Substitutions in a minibinder against an Enterococcus PTS EIIB protein

The target was the PTS EIIB type-3 domain-containing protein from Enterococcus.

Target sequence: MENSQNTNVEQVSTDTKVLIFDLSGSFMSDKGLLQTQILNSKLQSLMNKSGKKVIVDTYESSQINKYGEQADVILLTPSFSFAQKDIEKQFPKIPVIEISKRDYGLLNIENIYQEILNVVK

Starting binder sequence: MREEVRRLIKEALRKYREARRIAKRKGDEDALEILMFQLINIKQAIKGYKAGMYRLAKEALEQVIEVLDWLLEELN

Co-folded model of the target and the binder:
Amino acid sequence: MENSQNTNVEQVSTDTKVLIFDLSGSFMSDKGLLQTQILNSKLQSLMNKSGKKVIVDTYESSQINKYGEQADVILLTPSFSFAQKDIEKQFPKIPVIEISKRDYGLLNIENIYQEILNVVK
Amino acid sequence: MREEVRRLIKEALRKYREARRIAKRKGDEDALEILMFQLINIKQAIKGYKAGMYRLAKEALEQVIEVLDWLLEELN
Repeated sequence: MENSQNTNVEQVSTDTKVLIFDLSGSFMSDKGLLQTQILNSKLQSLMNKSGKKVIVDTYESSQINKYGEQADVILLTPSFSFAQKDIEKQFPKIPVIEISKRDYGLLNIENIYQEILNVVK
Repeated sequence: MREEVRRLIKEALRKYREARRIAKRKGDEDALEILMFQLINIKQAIKGYKAGMYRLAKEALEQVIEVLDWLLEELN
């Protein structure tokens, strides 16, 4: 009986939240979302393997106003990086990291992981 | 723009095959994983091309080719 009591949603509230924001309007195809989902999954896996209590989630650019304040770190995909200064102005206490096109394309998760560690408390 | 996309498909496939050959020879599993995703992206761009979505297919293929060029630099 591993059913209802194992949906421990309340445990997530203490974890560090790393939120990736991607520009959904330019990707009516699956490939942009697929790449970002893969990056999210690989980054989450690295956090878990490293013993970090970090939750990595991905949102569309239109959701920045609703979810941005919840982040401990905001990551911007290359397609949304143009908004970095506006996002930093909107959330001045939250570090914003632009994922480089090279790291995004090559899934260079270790570099992104280190950048996150450099800015979290 | 149709002929431009057709040319980009050929270029992407050529670079994909070259990179895959080198990655297999070197046993570079990380490169092979990246290549698997780029092949998926190429197939999606071809599907978009056949549906007449030439601008979207072009943008996707240019991104794929950029990744393949970076990967070829690292493999060589």

All structures and binding outcomes were predicted from modeled complexes, not measured.

1. The first candidate put leucine in place of the binder's Phe37, and its predicted hold on the target was far tighter than the starting design's. From helix 2, phenylalanine had rested against target Ile38 and Leu107, whereas leucine met Leu34, Gln35 and Ile38. Binder Glu73 also gained a salt bridge to target Arg102. The smaller, branched side chain probably fitted this largely nonpolar patch better. This candidate became the baseline, the design on which further substitutions were made.

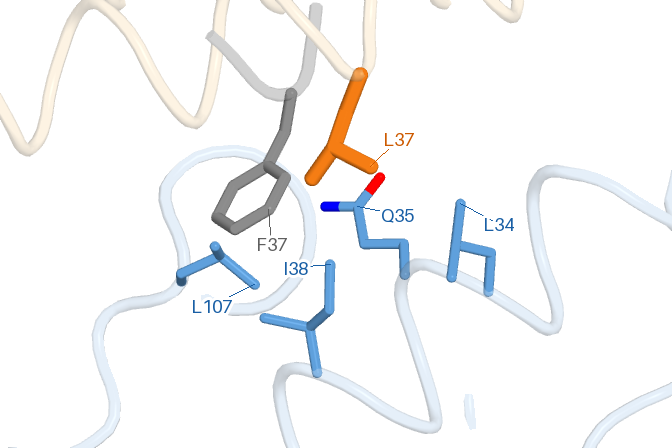
Leucine (orange) in place of binder Phe37 (gray), with target Leu34, Gln35, Ile38 and Leu107 in blue. Throughout, dashed lines are the polar contacts of just the one model drawn; the description keeps to bonds found in a majority of the models.

2. Tyrosine in place of Leu71, on binder helix 3, was predicted to be highly detrimental to binding. Leucine had lain against target Leu106, and the variant could not be placed on the target with confidence. A larger ring with a polar hydroxyl may have suited this nonpolar contact poorly.

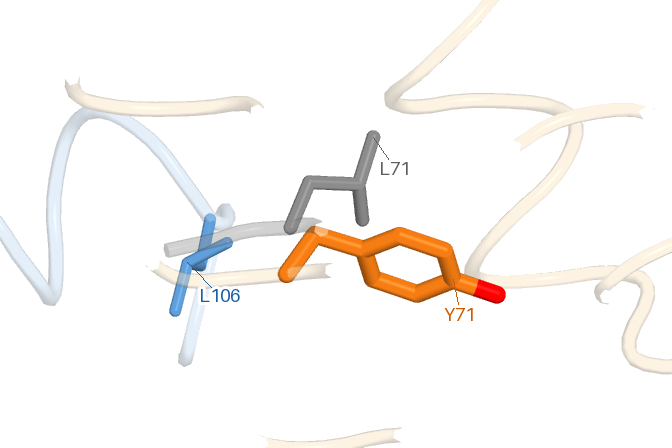
Tyrosine in place of binder Leu71, with target Leu106.

3. In the model, tyrosine in place of Glu66 and leucine in place of Glu74, both on helix 3, appeared to leave the binder much worse at binding. Glu66 had only grazed target Lys101, while Glu74 had formed a salt bridge with target Arg102 and contacted Leu106. No reliable complex emerged. Removing two acids near basic target residues was a plausible cause, but their effects could not be separated.

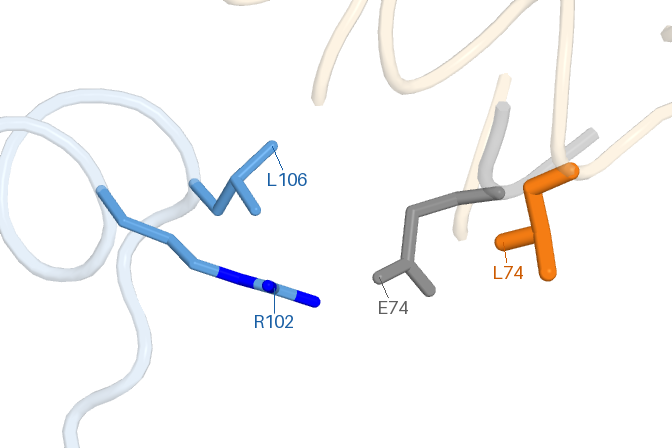
Leucine in place of binder Glu74, with target Arg102 and Leu106.

4. With leucine in place of Ala45, on binder helix 2, computed binding came out about equal to the baseline's. Alanine had scarcely reached Met28 in a target loop, and leucine settled against it. The fuller nonpolar contact brought no evident advantage, so alanine stayed.

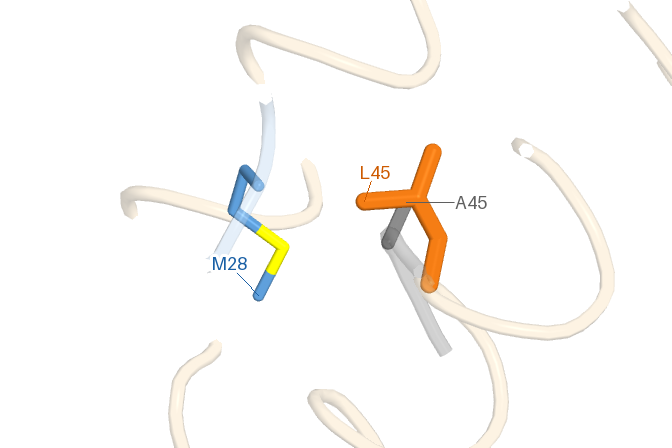
Leucine in place of binder Ala45, with target Met28.

5. Histidine in place of Ile40, on binder helix 2, counted as neutral for predicted binding. A marginal contact with target Leu34 gave way to an equally marginal one with Lys31, suggesting that neither side chain contributed much. The baseline kept isoleucine.

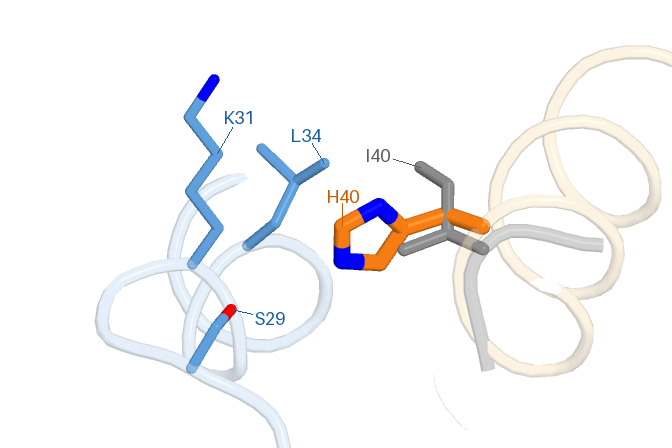
Histidine in place of binder Ile40, with target Ser29, Lys31 and Leu34.

6. By the model's reckoning, tryptophan in place of Glu73, on binder helix 3, gave much weaker binding than the baseline. Glutamate had formed a salt bridge with target Arg102, which tryptophan merely brushed. The large neutral ring apparently could not make up for the lost charge pairing.

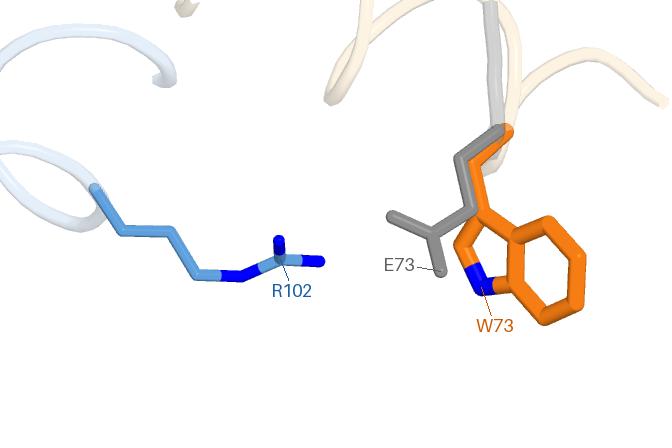
Tryptophan in place of binder Glu73, with target Arg102.

7. The next substitution was arginine in place of Glu66, on helix 3, and the binder's predicted hold became far looser. The variant had no dependable placement on the target. Although glutamate had made little contact with target Lys101, reversing its charge may have introduced repulsion from that lysine.

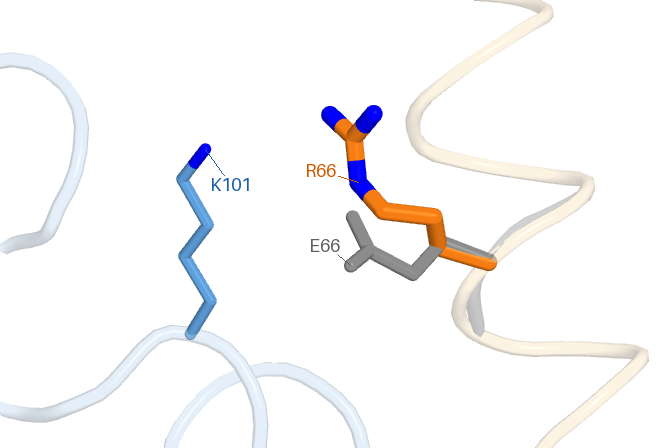
Arginine in place of binder Glu66, overlaid on the earlier design's pose, with target Lys101.

8. Tryptophan in place of Val67 together with phenylalanine in place of Trp70, on binder helix 3, was detrimental to modeled binding. Valine had sat against target Gly105, and tryptophan reached Gln35 and Tyr104 as well. Phe70 retained Trp70's target partners, Lys101, Arg102 and Leu106. These contacts did not explain the decline or single out either substitution.

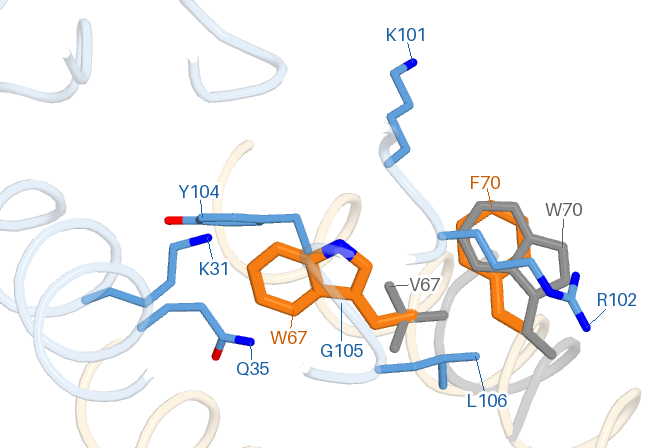
Tryptophan in place of binder Val67 and phenylalanine in place of Trp70, with target Gln35, Lys101, Arg102, Tyr104, Gly105 and Leu106.

9. Tyrosine in place of Gln44, on helix 2, and glutamine in place of Glu74, on helix 3, appeared to leave the modeled binder far worse at binding. Gln44 had skimmed target Phe27, Met28 and Lys31, and Glu74 had paired with target Arg102. The new contacts were uncertain. As in candidate 3, losing the charge at position 74 was a possible cause, but the accompanying substitution could also have been responsible.

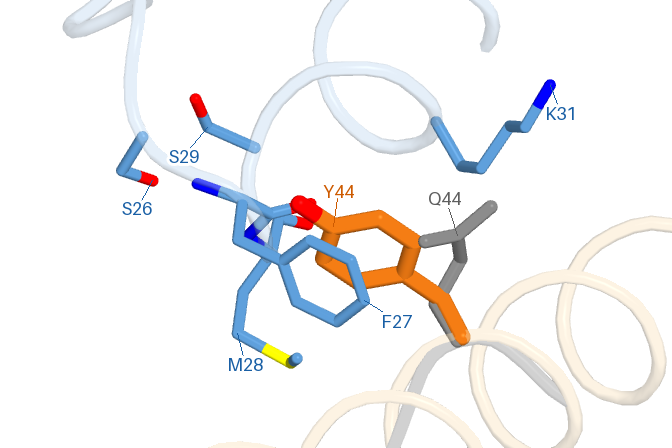
Tyrosine in place of binder Gln44, overlaid on the earlier design's pose, with target Phe27, Met28 and Lys31.

10. With aspartate in place of Trp70, on binder helix 3, predicted binding came out weaker than the baseline's. Tryptophan had covered target Lys101, Arg102 and Leu106. Aspartate kept the Leu106 contact and formed a salt bridge with Arg102, but lost Lys101. A broad ring against these long side chains seemed worth more than another charge pair.

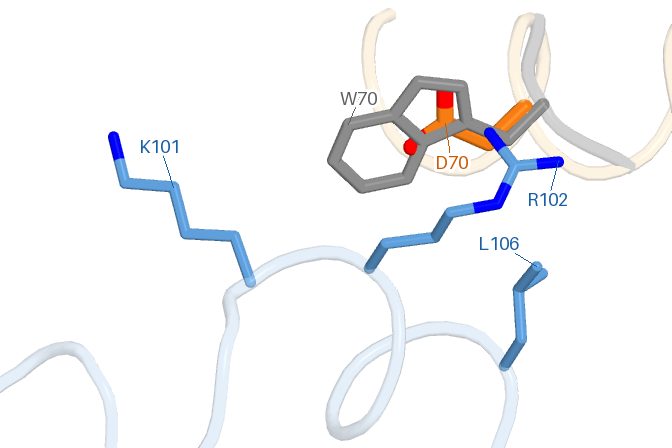
Aspartate in place of binder Trp70, with target Lys101, Arg102 and Leu106.

11. Tyrosine in place of Gln38 and methionine in place of Ile40, on binder helix 2, made a losing combination for predicted binding. Glutamine had hardly touched target Gln35, whereas tyrosine hydrogen-bonded to it and to the backbone of target Gly105. Position 40 shifted its light contact from target Leu34 to Lys31. Meanwhile, binder Leu37 lost its packing against target Leu34 and Ile38, which may have outweighed the new bonds.

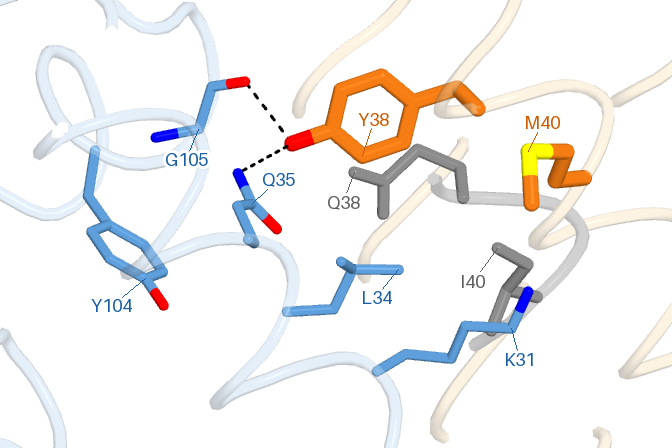
Tyrosine in place of binder Gln38 and methionine in place of Ile40, with target Lys31, Leu34, Gln35 and Gly105.

12. By the model's reckoning, the candidate with lysine in place of Leu37 and glutamine in place of Glu73 was a far weaker binder than the baseline. Its position on the target was unresolved. Lysine brought a charge where leucine had met target Leu34, Gln35 and Ile38, while glutamine removed the charge that had paired with target Arg102. Either could have been costly.

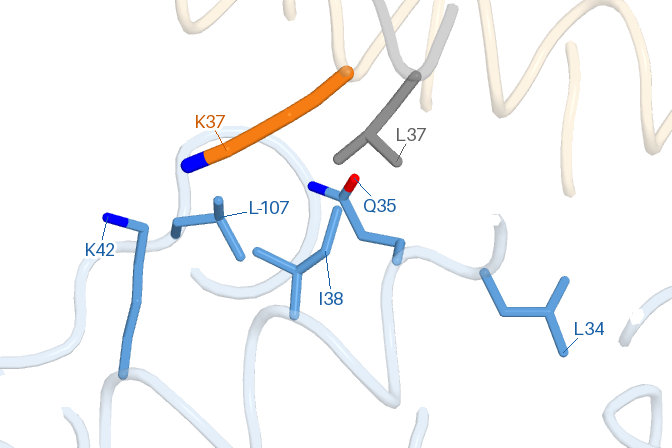
Lysine in place of binder Leu37, with target Leu34, Gln35, Ile38, Lys42 and Leu107.

13. The substitutions here were serine in place of Leu37 and glutamate in place of Trp70, and the binder's computed hold was far looser. No trustworthy arrangement of the complex was found. The smaller, polar replacements probably sacrificed packing around target Ile38 and Leu106, respectively, although their shares of the loss were unknown.

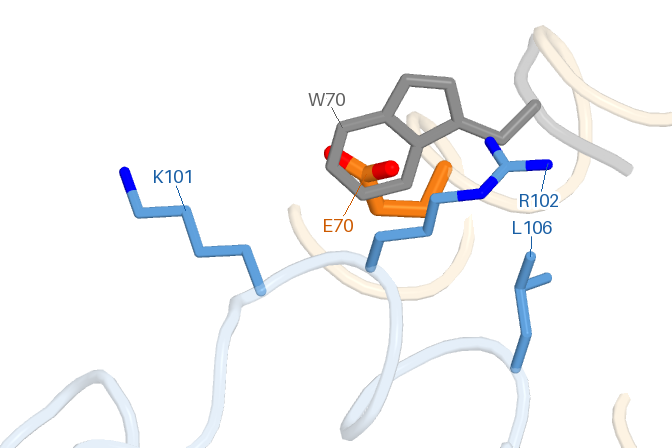
Glutamate in place of binder Trp70, with target Lys101, Arg102 and Leu106.

14. Tyrosine in place of binder Leu37 was detrimental to predicted binding. Like the original phenylalanine, it contacted target Ile38 and Leu107 and missed Leu34 and Gln35. Binder Leu71 also lost target Leu106, and binder Glu73 lost its salt bridge to target Arg102, suggesting that the ring altered how helix 3 sat as well.

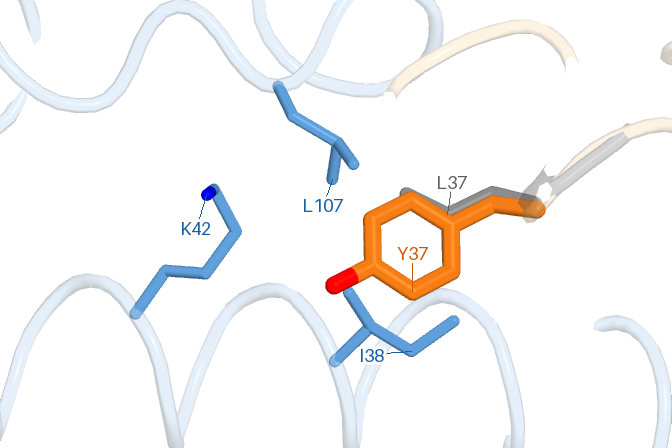
Tyrosine in place of binder Leu37, with the earlier binder overlaid on the new pose beside target Ile38, Lys42 and Leu107.

15. In the model, lysine in place of Gln44, on helix 2, appeared to leave the binder better at binding. Light contacts with target Phe27 and Lys31 persisted, while one with Met28 gave way to Asp30. Attraction to that target aspartate may have helped, though such faint contact could not establish it. Lys44 joined Leu37 in the baseline.

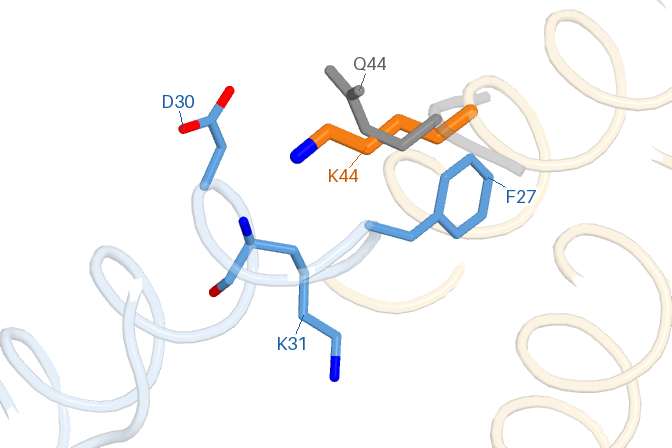
Lysine in place of binder Gln44, with target Phe27, Asp30 and Lys31.

16. With tyrosine in place of binder Leu37 and methionine in place of Leu56, predicted binding came out much weaker than the new baseline's. On helix 3, methionine preserved leucine's contact with target Phe27. Tyr37 again exchanged target Leu34 and Gln35 for Leu107, and binder Asn41 lost contact with target Lys31. Candidate 14 made tyrosine the likelier cause, without clearing methionine.

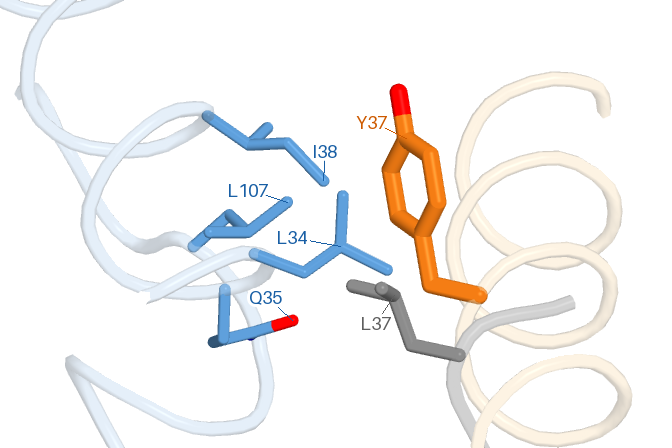
Tyrosine in place of binder Leu37, with target Leu34, Gln35, Ile38 and Leu107.

17. Asparagine in place of Asp30 and valine in place of Ile34, on binder helix 2, made a winning combination for predicted binding. Position 30 traded a salt bridge with target Lys42 for a hydrogen bond to the backbone of target Leu106. Valine kept isoleucine's contacts with target Leu106 and Leu107. Binder Glu33 gained packing against target Leu107, while binder Asn41 lost target Lys31. The pair may have let the helix settle more favorably, and both substitutions entered the baseline.

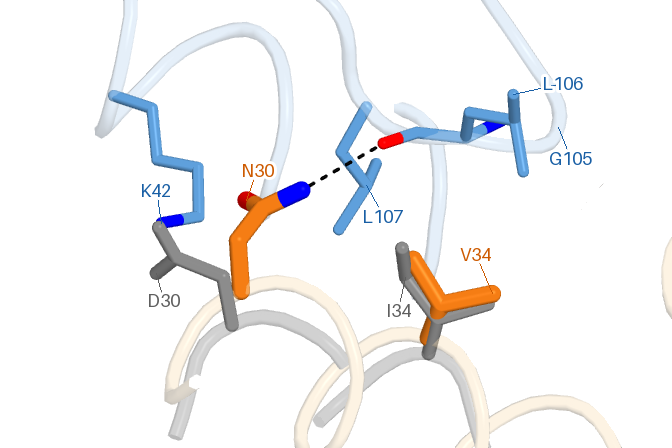
Asparagine in place of binder Asp30 and valine in place of Ile34, with target Lys42, Gly105, Leu106 and Leu107.

18. By the model's reckoning, tyrosine in place of binder Leu37 gave far weaker binding than this updated baseline. The ring retained target Leu34 and Ile38 but exchanged Gln35 for Leu107. Every aromatic residue tried here had missed target Gln35, consistent with a site better shaped for leucine.

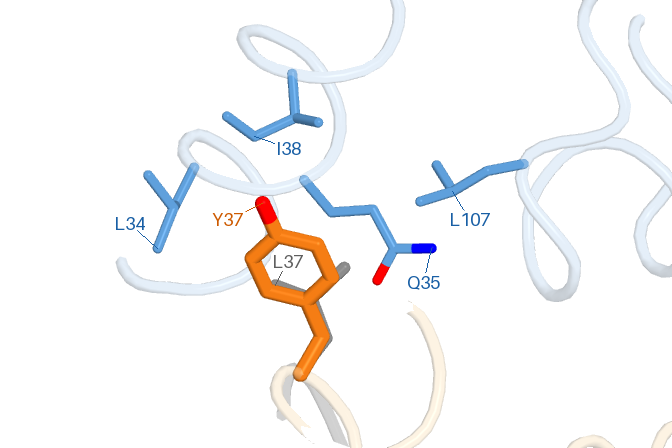
Tyrosine in place of binder Leu37, beside target Leu34, Gln35, Ile38 and Leu107.

Candidate 17 was the best design overall. It carried Asn30, Val34, Leu37 and Lys44, had a confidently modeled interface, and was predicted to bind far better than the starting design.

Final binder sequence: MREEVRRLIKEALRKYREARRIAKRKGDENALEVLMLQLINIKKAIKGYKAGMYRLAKEALEQVIEVLDWLLEELN

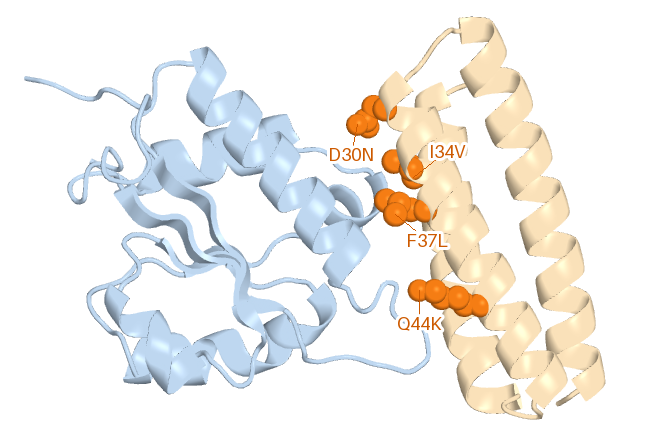
The final complex, with the target pale blue, the binder pale orange and the side chains that differ from the start as orange spheres.

The predictions favored a binder with nonpolar packing on two helices, supported by complementary charges. On helix 2, the clearest preference was for leucine at position 37, against target Leu34, Gln35 and Ile38. Lysine was favored at 44, and Asn30 and Val34 were favored as a pair beside target Leu106, while binder Glu33 paired with target Lys42. On helix 3, the predictions favored a broad tryptophan ring at 70, leucine at 71 against target Leu106, and glutamate at 73, and probably 74, facing target Arg102. Nonpolar binder residues completed the interface, with Met53 and Leu56 on target Phe27, Ala60 on target Met28, and Val67 on target Gly105.

The predictions disfavored aromatic rings at binder position 37, arginine at 66, an acid at 70, tyrosine at 71 and loss of the acids facing target Arg102. Lysine and serine at 37 also fared poorly, though only tried in combinations. Added bulk or hydrogen bonds did not ensure better predicted binding, and preserving the fit around binder Leu37 appeared to matter more.